Q: How does a small helical protein grip a site that mixes positively charged lysines and arginines with polar loops and a bulky tryptophan? The target is a bacterial Rieske domain-containing protein, and the binder is an 84-residue minibinder.

Target sequence: MSDWILIDCDLDDLQLNGKVLKFKNKTIALFKDDKNLMAFGNRCPHRGGSIGNGTLKNGIISCPWHNWKFDSKTGKAIENEIHCLKTYPIEKRNDGVYIKLK

Starting binder: QPPPPLSPEEQRERDRMMRIVRRLWAAEDRAIASGDPRALALLDRLIDKREELHRQIARRQLGDDTAADELLALTERLERILNQ

Modelled complex:
């Protein structure tokens, strides 16, 4: 038995904007840079904006509501280190890409 | 080139959409904590509509408040279930 879930969507269309995925009662922001897929909780800790509708540029994620910025490696808010996006592991396998929802 | 500033009317509409989304987040947290099957069943529809509104806000697609009105109505229904 595995906590890993297959991501059933086209990941090649990811651009500067992220993508929002839904798994039951949870929404996940998904981003891609040159080497990595990254997954975060979609609720911005500031005021609840949608992270996956934001952008990733030079390792920095920007929420579209009030432009809060987060380090894409750690999820930590850059200007307010108290707040952090939850991160979720991604694993590329032969048959697709999986996410671990814990 | 930066997008033009929102008119006062457009800014009020955007703010209303954001308030509705924030209200739903609070009700969503309560619904999950409650475990109430009726509340949880409604959440799936609410999340879909919330994400539609998020896209409208992110893309500055203002002037059509149908999605915001529908989300507010569903959120109020969820709150009624939780307050029974």
């Amino acid at each position: 038995m595995s906590d890993w879930i297959l991501i059933d969507c086209d990941l090649d269309d990811l651009q500067l904007n992220g993508k929002v995925l839904k798994f039951k009662n949870k929404t996940i922001a998904l981003f891609k840079d040159d080497k990595n897929l990254m997954a975060f909780g979609n609720r911005c800790p500031h005021r609840g904006g949608s992270i996956g509708n934001g952008t990733l540029k030079n390792g920095i994620i920007s929420c579209p509501w009030h432009n809060w910025k987060f380090d894409s490696k750690t999820g930590k808010a850059i200007e307010n280190e108290i707040h952090c996006l939850k991160t979720y592991p991604i694993e590329k396998r032969n048959d697709g890409v999986y996410i671990k929802l814990k | 080139q930066p997008p033009p500033p929102l008119s006062p009317e457009e800014q009020r509409e955007r703010d209303r959409m954001m308030r509705i989304v924030r209200r739903l987040w609070a009700a969503e947290d309560r619904a999950i904590a409650s475990g109430d099957p009726r509340a949880l069943a409604l959440l799936d529809r609410l999340i879909d509509k919330r994400e539609e509104l998020h896209r409208q806000i992110a893309r500055r697609q203002l002037g059509d408040d149908t999605a915001a009105d529908e989300l507010l109505a569903l959120t109020e229904r969820l709150e009624r279930i939780l307050n029974q």

A: It starts with two helices against the site. Helix 1 meets the target's Trp65, Arg43 and Gly48, while helix 2 runs from the target's Lys22 past Thr27 to Trp65. All structures and binding effects here are computed predictions, not experimental findings. Each candidate is compared with the template, meaning the best design so far, and every swap is in the binder.

Q: Does Ile32Thr tend to improve or spoil binding?

A: It tends to improve predicted binding, and this candidate becomes the template. Ile32, on helix 1, only grazes the target's Asn25, and threonine has no lasting target contact. The binder's Trp25 also loses its hydrogen bond to the backbone of target Gly48. A smaller, polar residue may suit this edge, but the contacts do not explain the gain.

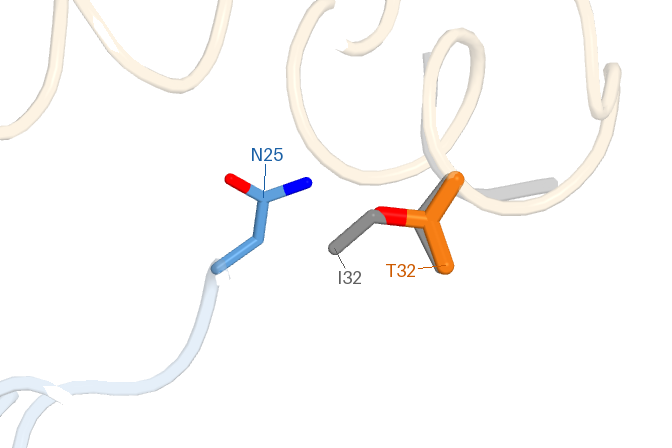
Ile32Thr is shown near target Asn25, with the old side chain gray, the new one orange and target residues blue. In every panel, a dashed line is a polar contact in that particular model; the text follows the consensus of the predictions, so the two can differ.

Q: What is the expected effect of Arg14Trp with Arg50Ser?

A: They are expected to diminish binding greatly. In the template, Arg14 on helix 1 hydrogen-bonds to the backbone of target Trp65, and Arg50 on helix 2 brushes target Thr27. The candidate cannot be placed reliably, so its new contacts are unknown and neither swap can be singled out.

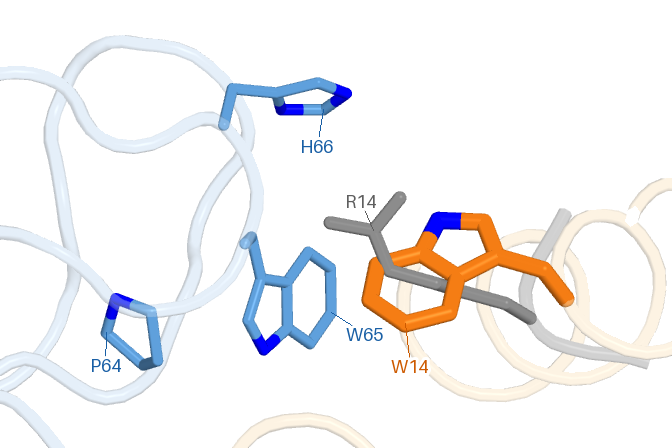
Arg14Trp is shown with target Pro64, Trp65 and His66.

Q: With Leu43Pro and His54Gln, would the binder hold on more firmly?

A: No, far less firmly, by prediction. On helix 2, Leu43 rests against target Asn25, and proline gives up that contact. The neighboring binder Asp44 loses its salt bridge and backbone hydrogen bond to target Lys22. Gln54 keeps histidine's packing against target Gly49, Ser50 and Trp65, and adds hydrogen bonds to Trp65 and the Gly48 backbone. Proline distorting the helix is a plausible cause, though it is not tested alone.

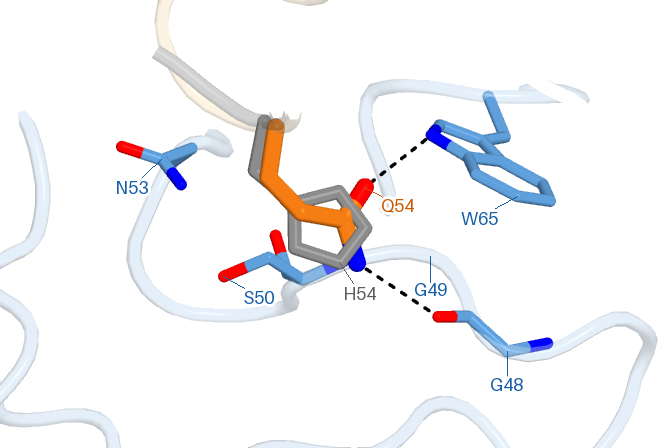
His54Gln is shown with target Gly48, Gly49, Ser50 and Trp65.

Q: How do Met18Leu and His54Val alter the interaction?

A: The modelled interaction is sharply diminished. The binder's Met18 and His54 both lie against target Trp65, and His54 also covers target Gly49 and Ser50. Shorter, branched side chains may fit this surface poorly, but no dependable arrangement emerges to confirm that.

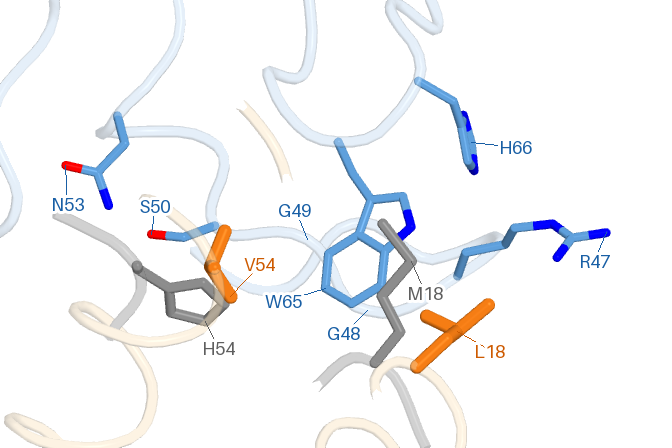
Met18Leu and His54Val are shown with target Gly49, Ser50 and Trp65.

Q: Do Ile47Thr and Glu51Asp improve complementarity?

A: No, predicted binding worsens greatly, and the binder's placement becomes uncertain. On helix 2, Ile47 sits against target Lys22 and Asn25, and Glu51 against target Thr27. Both replacements are smaller, so they may fall short of those partners even though aspartate keeps the negative charge.

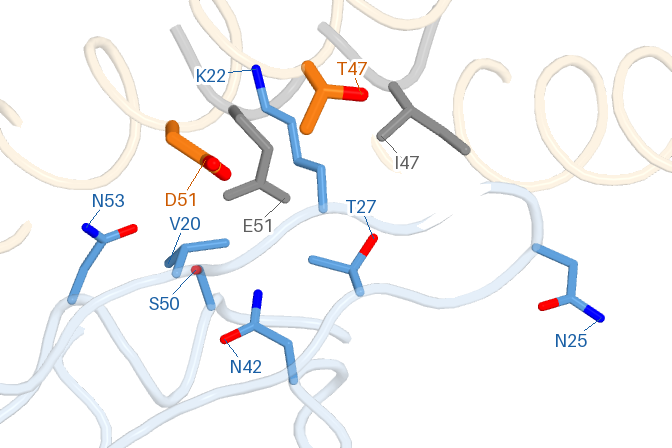
Ile47Thr and Glu51Asp are shown with target Lys22, Asn25 and Thr27.

Q: What does Glu51Pro do to binding?

A: It weakens computed binding severely, leaving no trustworthy bound structure. The swap removes the side chain that meets target Thr27. Proline also lacks the backbone NH that a helix uses for hydrogen bonding, so either lost contact or distortion could be responsible.

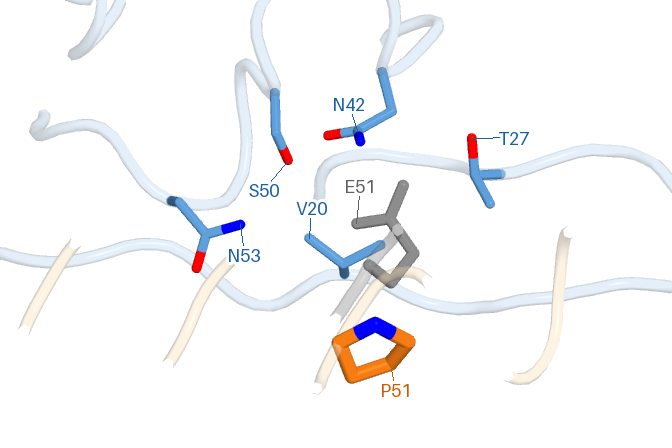
Glu51Pro is laid onto the template's pose near target Val20, Thr27 and Asn42.

Q: Do Leu24Gln and Glu28Gln tend to help or harm binding?

A: They tend to help in the prediction, and both join the template. Position 24 on helix 1 has no persistent target contact before or after. Glu28 gives up a salt bridge to target Arg43, and Gln28 just reaches target Asn25, while the binder's Trp25 regains its hydrogen bond to the target's Gly48 backbone. Helix 1 may settle more favorably, but the credit belongs to the pair.

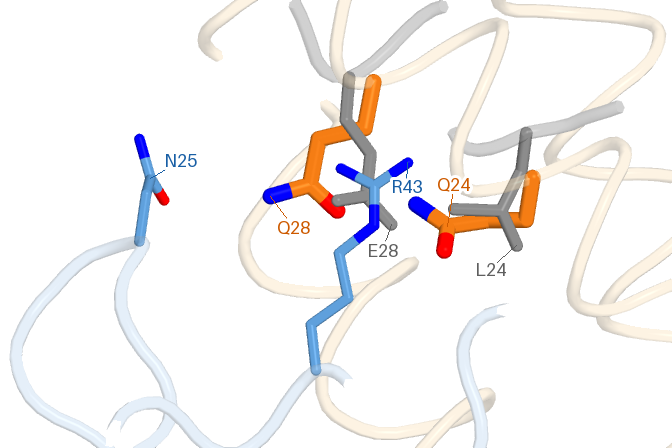
Leu24Gln and Glu28Gln are shown with target Asn25 and Arg43.

Q: What effect is expected from Asp48Glu with Glu51Ala?

A: Binding is expected to fall steeply. Asp48 on helix 2 forms a salt bridge with target Lys22, and glutamate would carry that charge on a longer arm. Alanine removes most of the side chain that meets target Thr27. Without a reliable complex, the two effects remain conjecture.

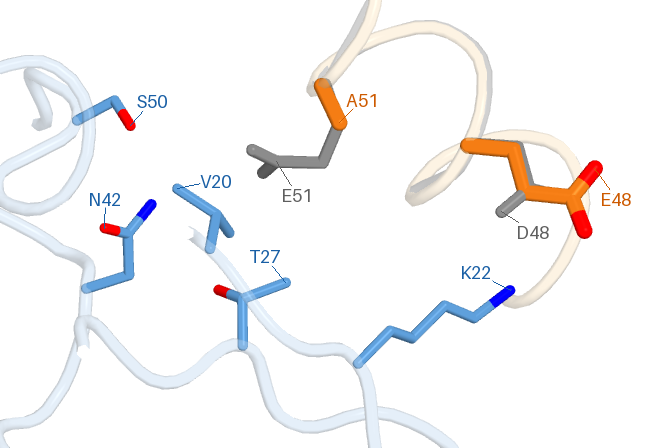
Asp48Glu and Glu51Ala are laid onto the template's pose near target Lys22 and Thr27.

Q: Would Asp44Leu and Glu51Lys give a firmer hold?

A: No, the predicted hold is much looser, with no clear docking position. Leucine cannot reproduce Asp44's salt bridge to target Lys22, and Lys51 reverses the charge beside target Thr27. Together they make helix 2 less acidic, which probably suits this lysine-bearing surface poorly.

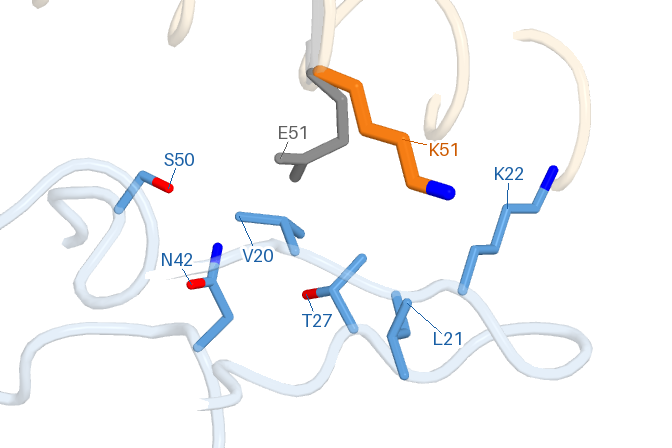
Glu51Lys is laid onto the template's pose near target Val20, Lys22 and Thr27.

Q: How do Met18Gln and Asp48Arg change the interaction?

A: The computed interaction is greatly diminished. Gln18 still lies against target Trp65, as methionine does, but the binder's Arg14 loses its hydrogen bond to that residue's backbone. Arg48 touches target Lys22, placing like charges together where the template has a salt bridge. Repulsion is a likely contributor, although the swap at 18 may matter too.

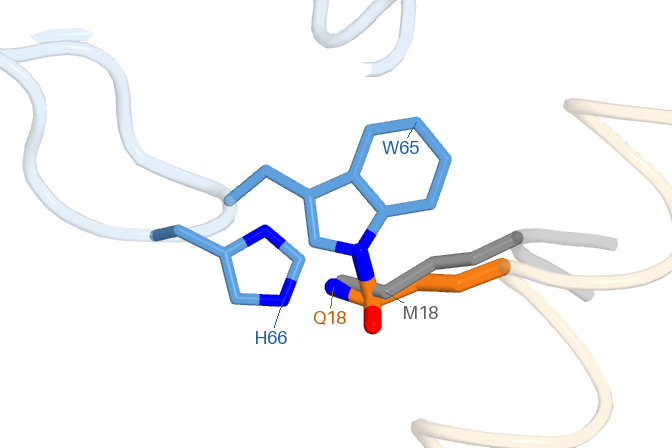
Met18Gln is shown with target Trp65 and His66.

Q: Does Arg50Ser alone improve the fit?

A: No, modelled binding worsens greatly. Arg50 only skims target Thr27, and serine has no stable target contact, yet the interface shifts. The binder's Glu51 gains packing with target Val20 and hydrogen bonds to target Asn42 and Ser50. Meanwhile, binder Arg22 and Ala58 lose their packing with target Arg47 and Asn53 respectively, and binder Trp25 loses its bond to target Gly48. Arg50 may therefore help position the helices.

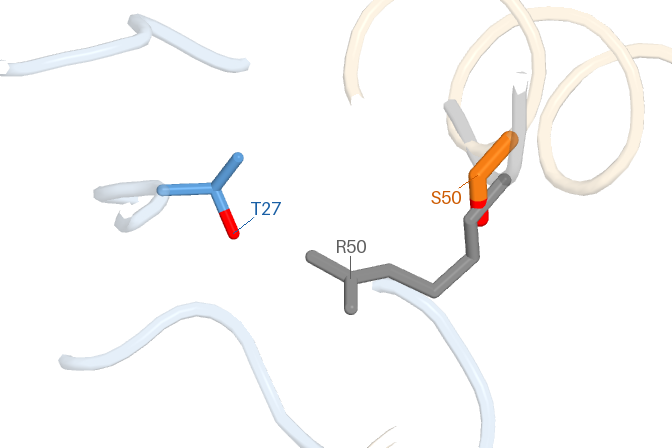
Arg50Ser is shown with target Thr27.

Q: What does Ile47His do?

A: It weakens predicted binding drastically. Isoleucine offers a compact, nonpolar surface to target Lys22 and Asn25, and the hydrocarbon stem of a lysine can pack well against such a group. A flat, polar ring probably matches less well, although its contacts cannot be assigned.

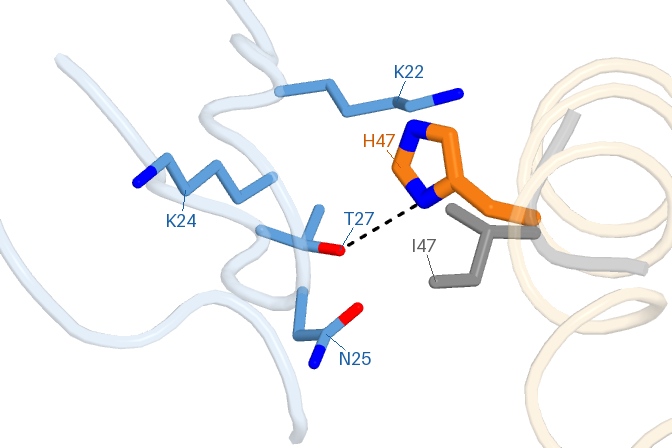
Ile47His is shown with target Lys22, Lys24, Asn25 and Thr27.

Q: Do Asp44Glu and Arg55Ile tend to improve or spoil binding?

A: They tend to spoil it badly in the model, which finds no convincing placement. Asp44 holds target Lys22 through both a salt bridge and a backbone hydrogen bond, while Arg55, also on helix 2, lightly touches target Asn53. The longer acid may upset that geometry, but losing the arginine could also be costly.

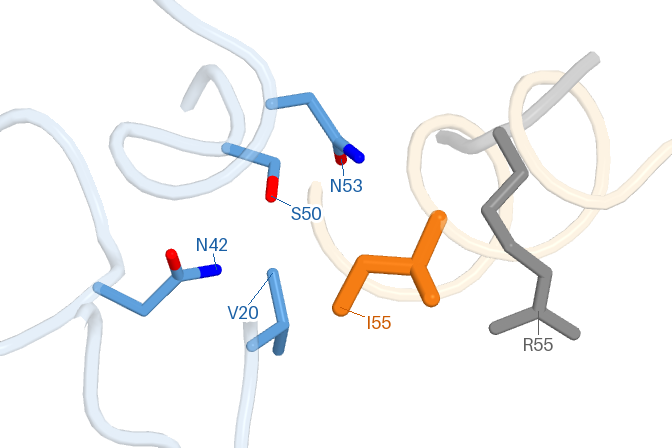
Arg55Ile is shown with target Val20, Asn42, Ser50 and Asn53.

Q: What should be expected of Leu43Met with Ile47Tyr?

A: They are expected to reduce binding sharply. The binder's Leu43 and Ile47 both nestle against target Asn25, with Ile47 also meeting target Lys22. Tyrosine may be too bulky here, but the complex is too uncertain to show a clash or to clear methionine.

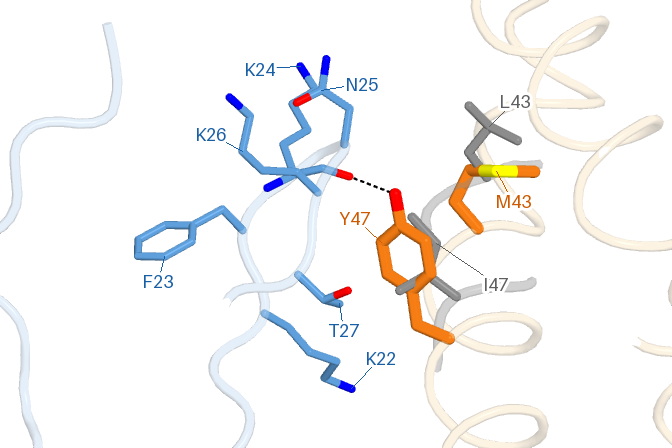
Leu43Met and Ile47Tyr are shown with the target stretch from Lys22 to Thr27.

Q: Would the binder grip more firmly with Val21Ile and Leu46Ala?

A: Yes, more firmly by prediction, and both swaps enter the template. Ile21 on helix 1 keeps valine's contact with target Trp65 and brings an extra carbon. The binder's Arg22 now also leans on that tryptophan, while binder Trp25 loses packing against target Gly48. Position 46 on helix 2 has no sustained target contact either way. Fuller packing around the tryptophan could explain the gain, but neither swap is isolated.

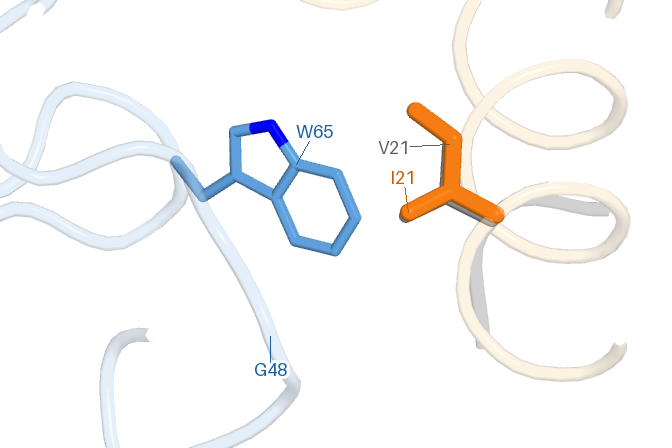
Val21Ile is shown with target Gly48 and Trp65.

Q: How does Arg50Leu alter the interaction?

A: The predicted interaction is much diminished, and no reliable pose remains. Arg50's faint contact with target Thr27 does not explain so large a loss. Since both small, polar serine and nonpolar leucine fare badly, arginine's length or charge may be what matters.

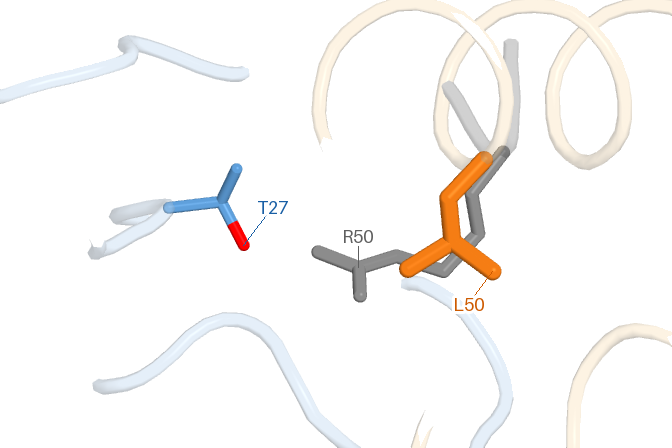
Arg50Leu is shown with target Thr27.

Q: Do Ile21Ala and Trp25Phe improve complementarity?

A: No, computed binding worsens, though not drastically. Ala21 still touches target Trp65, with less surface to offer. Phe25 lies against target Arg43 and Gly48 but lacks tryptophan's ring NH, and the hydrogen bond to the Gly48 backbone goes. The binder's His54 bonds to that backbone instead, losing contact with target Gly49. The smaller pair seems to fill the site less well.

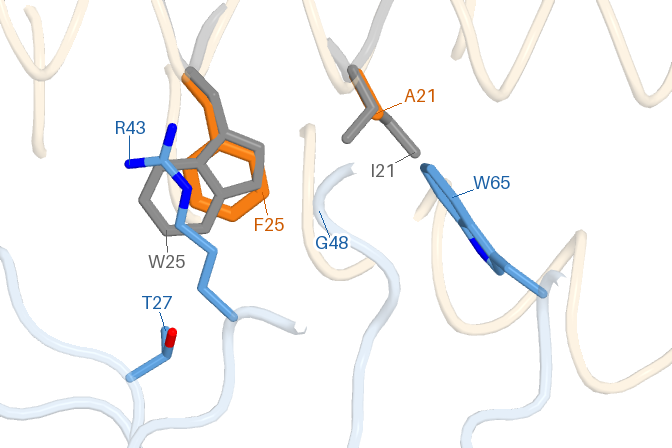
Ile21Ala and Trp25Phe are shown with target Arg43, Gly48 and Trp65.

Q: What does Glu51Arg do to binding?

A: It greatly weakens predicted binding, and the binder has no well-defined position. A longer, positive side chain replaces the glutamate resting on target Thr27. Crowding or repulsion from target Lys22 is possible, though every replacement at 51 appears in a poor candidate, suggesting that glutamate's shape and charge both count.

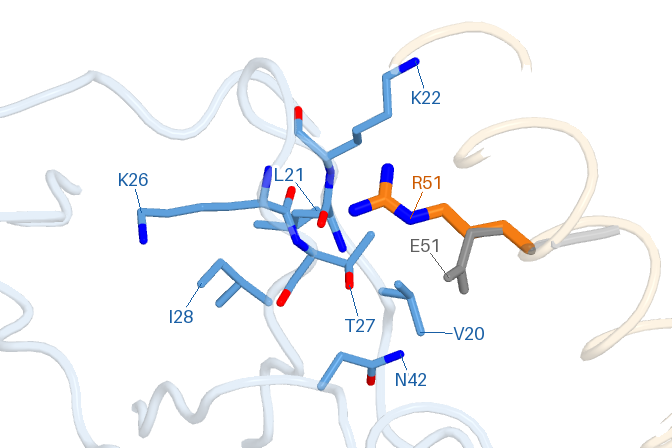
Glu51Arg is laid onto the template's pose near target Val20, Lys22 and Thr27.

Q: Do Asp44Asn and Ile47His tend to help or harm binding?

A: They tend to harm it severely in the prediction, leaving the new contacts unresolved. Asparagine resembles Asp44 in shape but lacks the charge for a salt bridge with target Lys22. Ile47His, which replaces the nonpolar contact with target Lys22 and Asn25, is already damaging alone, so the cost of Asp44Asn is unknown.

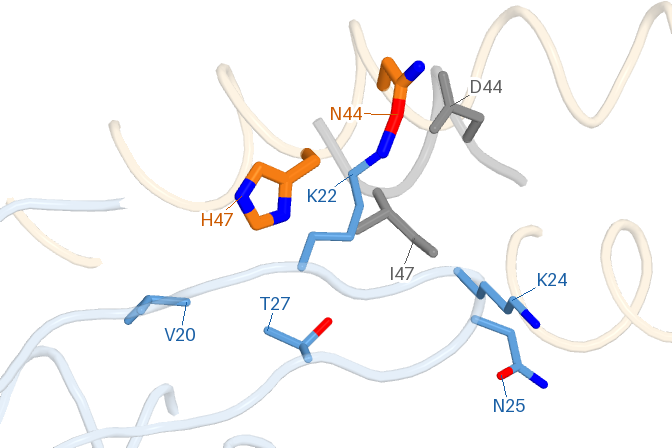
Asp44Asn and Ile47His are shown with target Lys22, Lys24 and Asn25.

Q: Which design comes out best overall?

A: The template carrying Val21Ile, Leu24Gln, Glu28Gln, Ile32Thr and Leu46Ala is predicted to bind far better than the starting binder. Its interface is modelled with confidence, and in it Gln28 hydrogen-bonds to the backbone of target Asn25.

Final binder: QPPPPLSPEEQRERDRMMRIIRRQWAAQDRATASGDPRALALLDRAIDKREELHRQIARRQLGDDTAADELLALTERLERILNQ

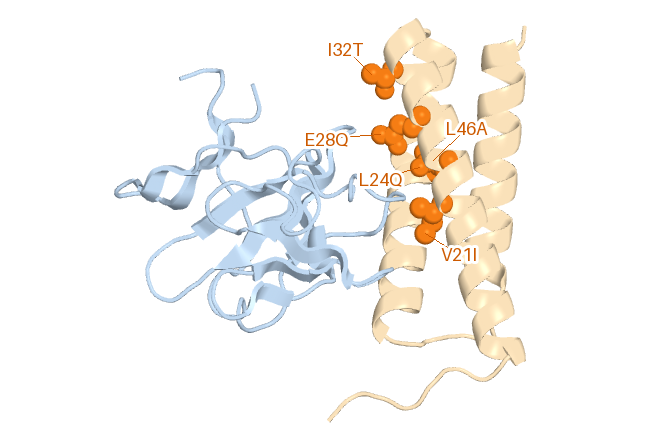
The whole final complex is shown with the target pale blue, the binder pale orange and the side chains that differ from the start as orange spheres.

Q: What does this target want from a binder?

A: The predictions favor surrounding the target's Trp65 with the binder's Met18, Ile21, Arg22, His54 and Ile57, while binder Arg14 bonds to its backbone. They also favor a large aromatic hydrogen-bond donor at binder position 25, where tryptophan meets target Arg43 and Gly48. The binder's Asp29 keeps a salt bridge to that arginine, and neutral polar residues suit binder positions 24, 28 and 32.

On helix 2, they favor aspartates at 44 and 48 facing target Lys22, aliphatic side chains at 43 and 47 against target Asn25, glutamate at 51 against target Thr27, and arginine at 50 despite its slight contact. Single swaps support the choices at 47, 50 and 51, whereas the other helix 2 preferences rest on paired swaps and contacts. The predictions argue against proline in this helix, positive charge at 48 or 51, rings at 47, and shrinking positions 21 and 25 together.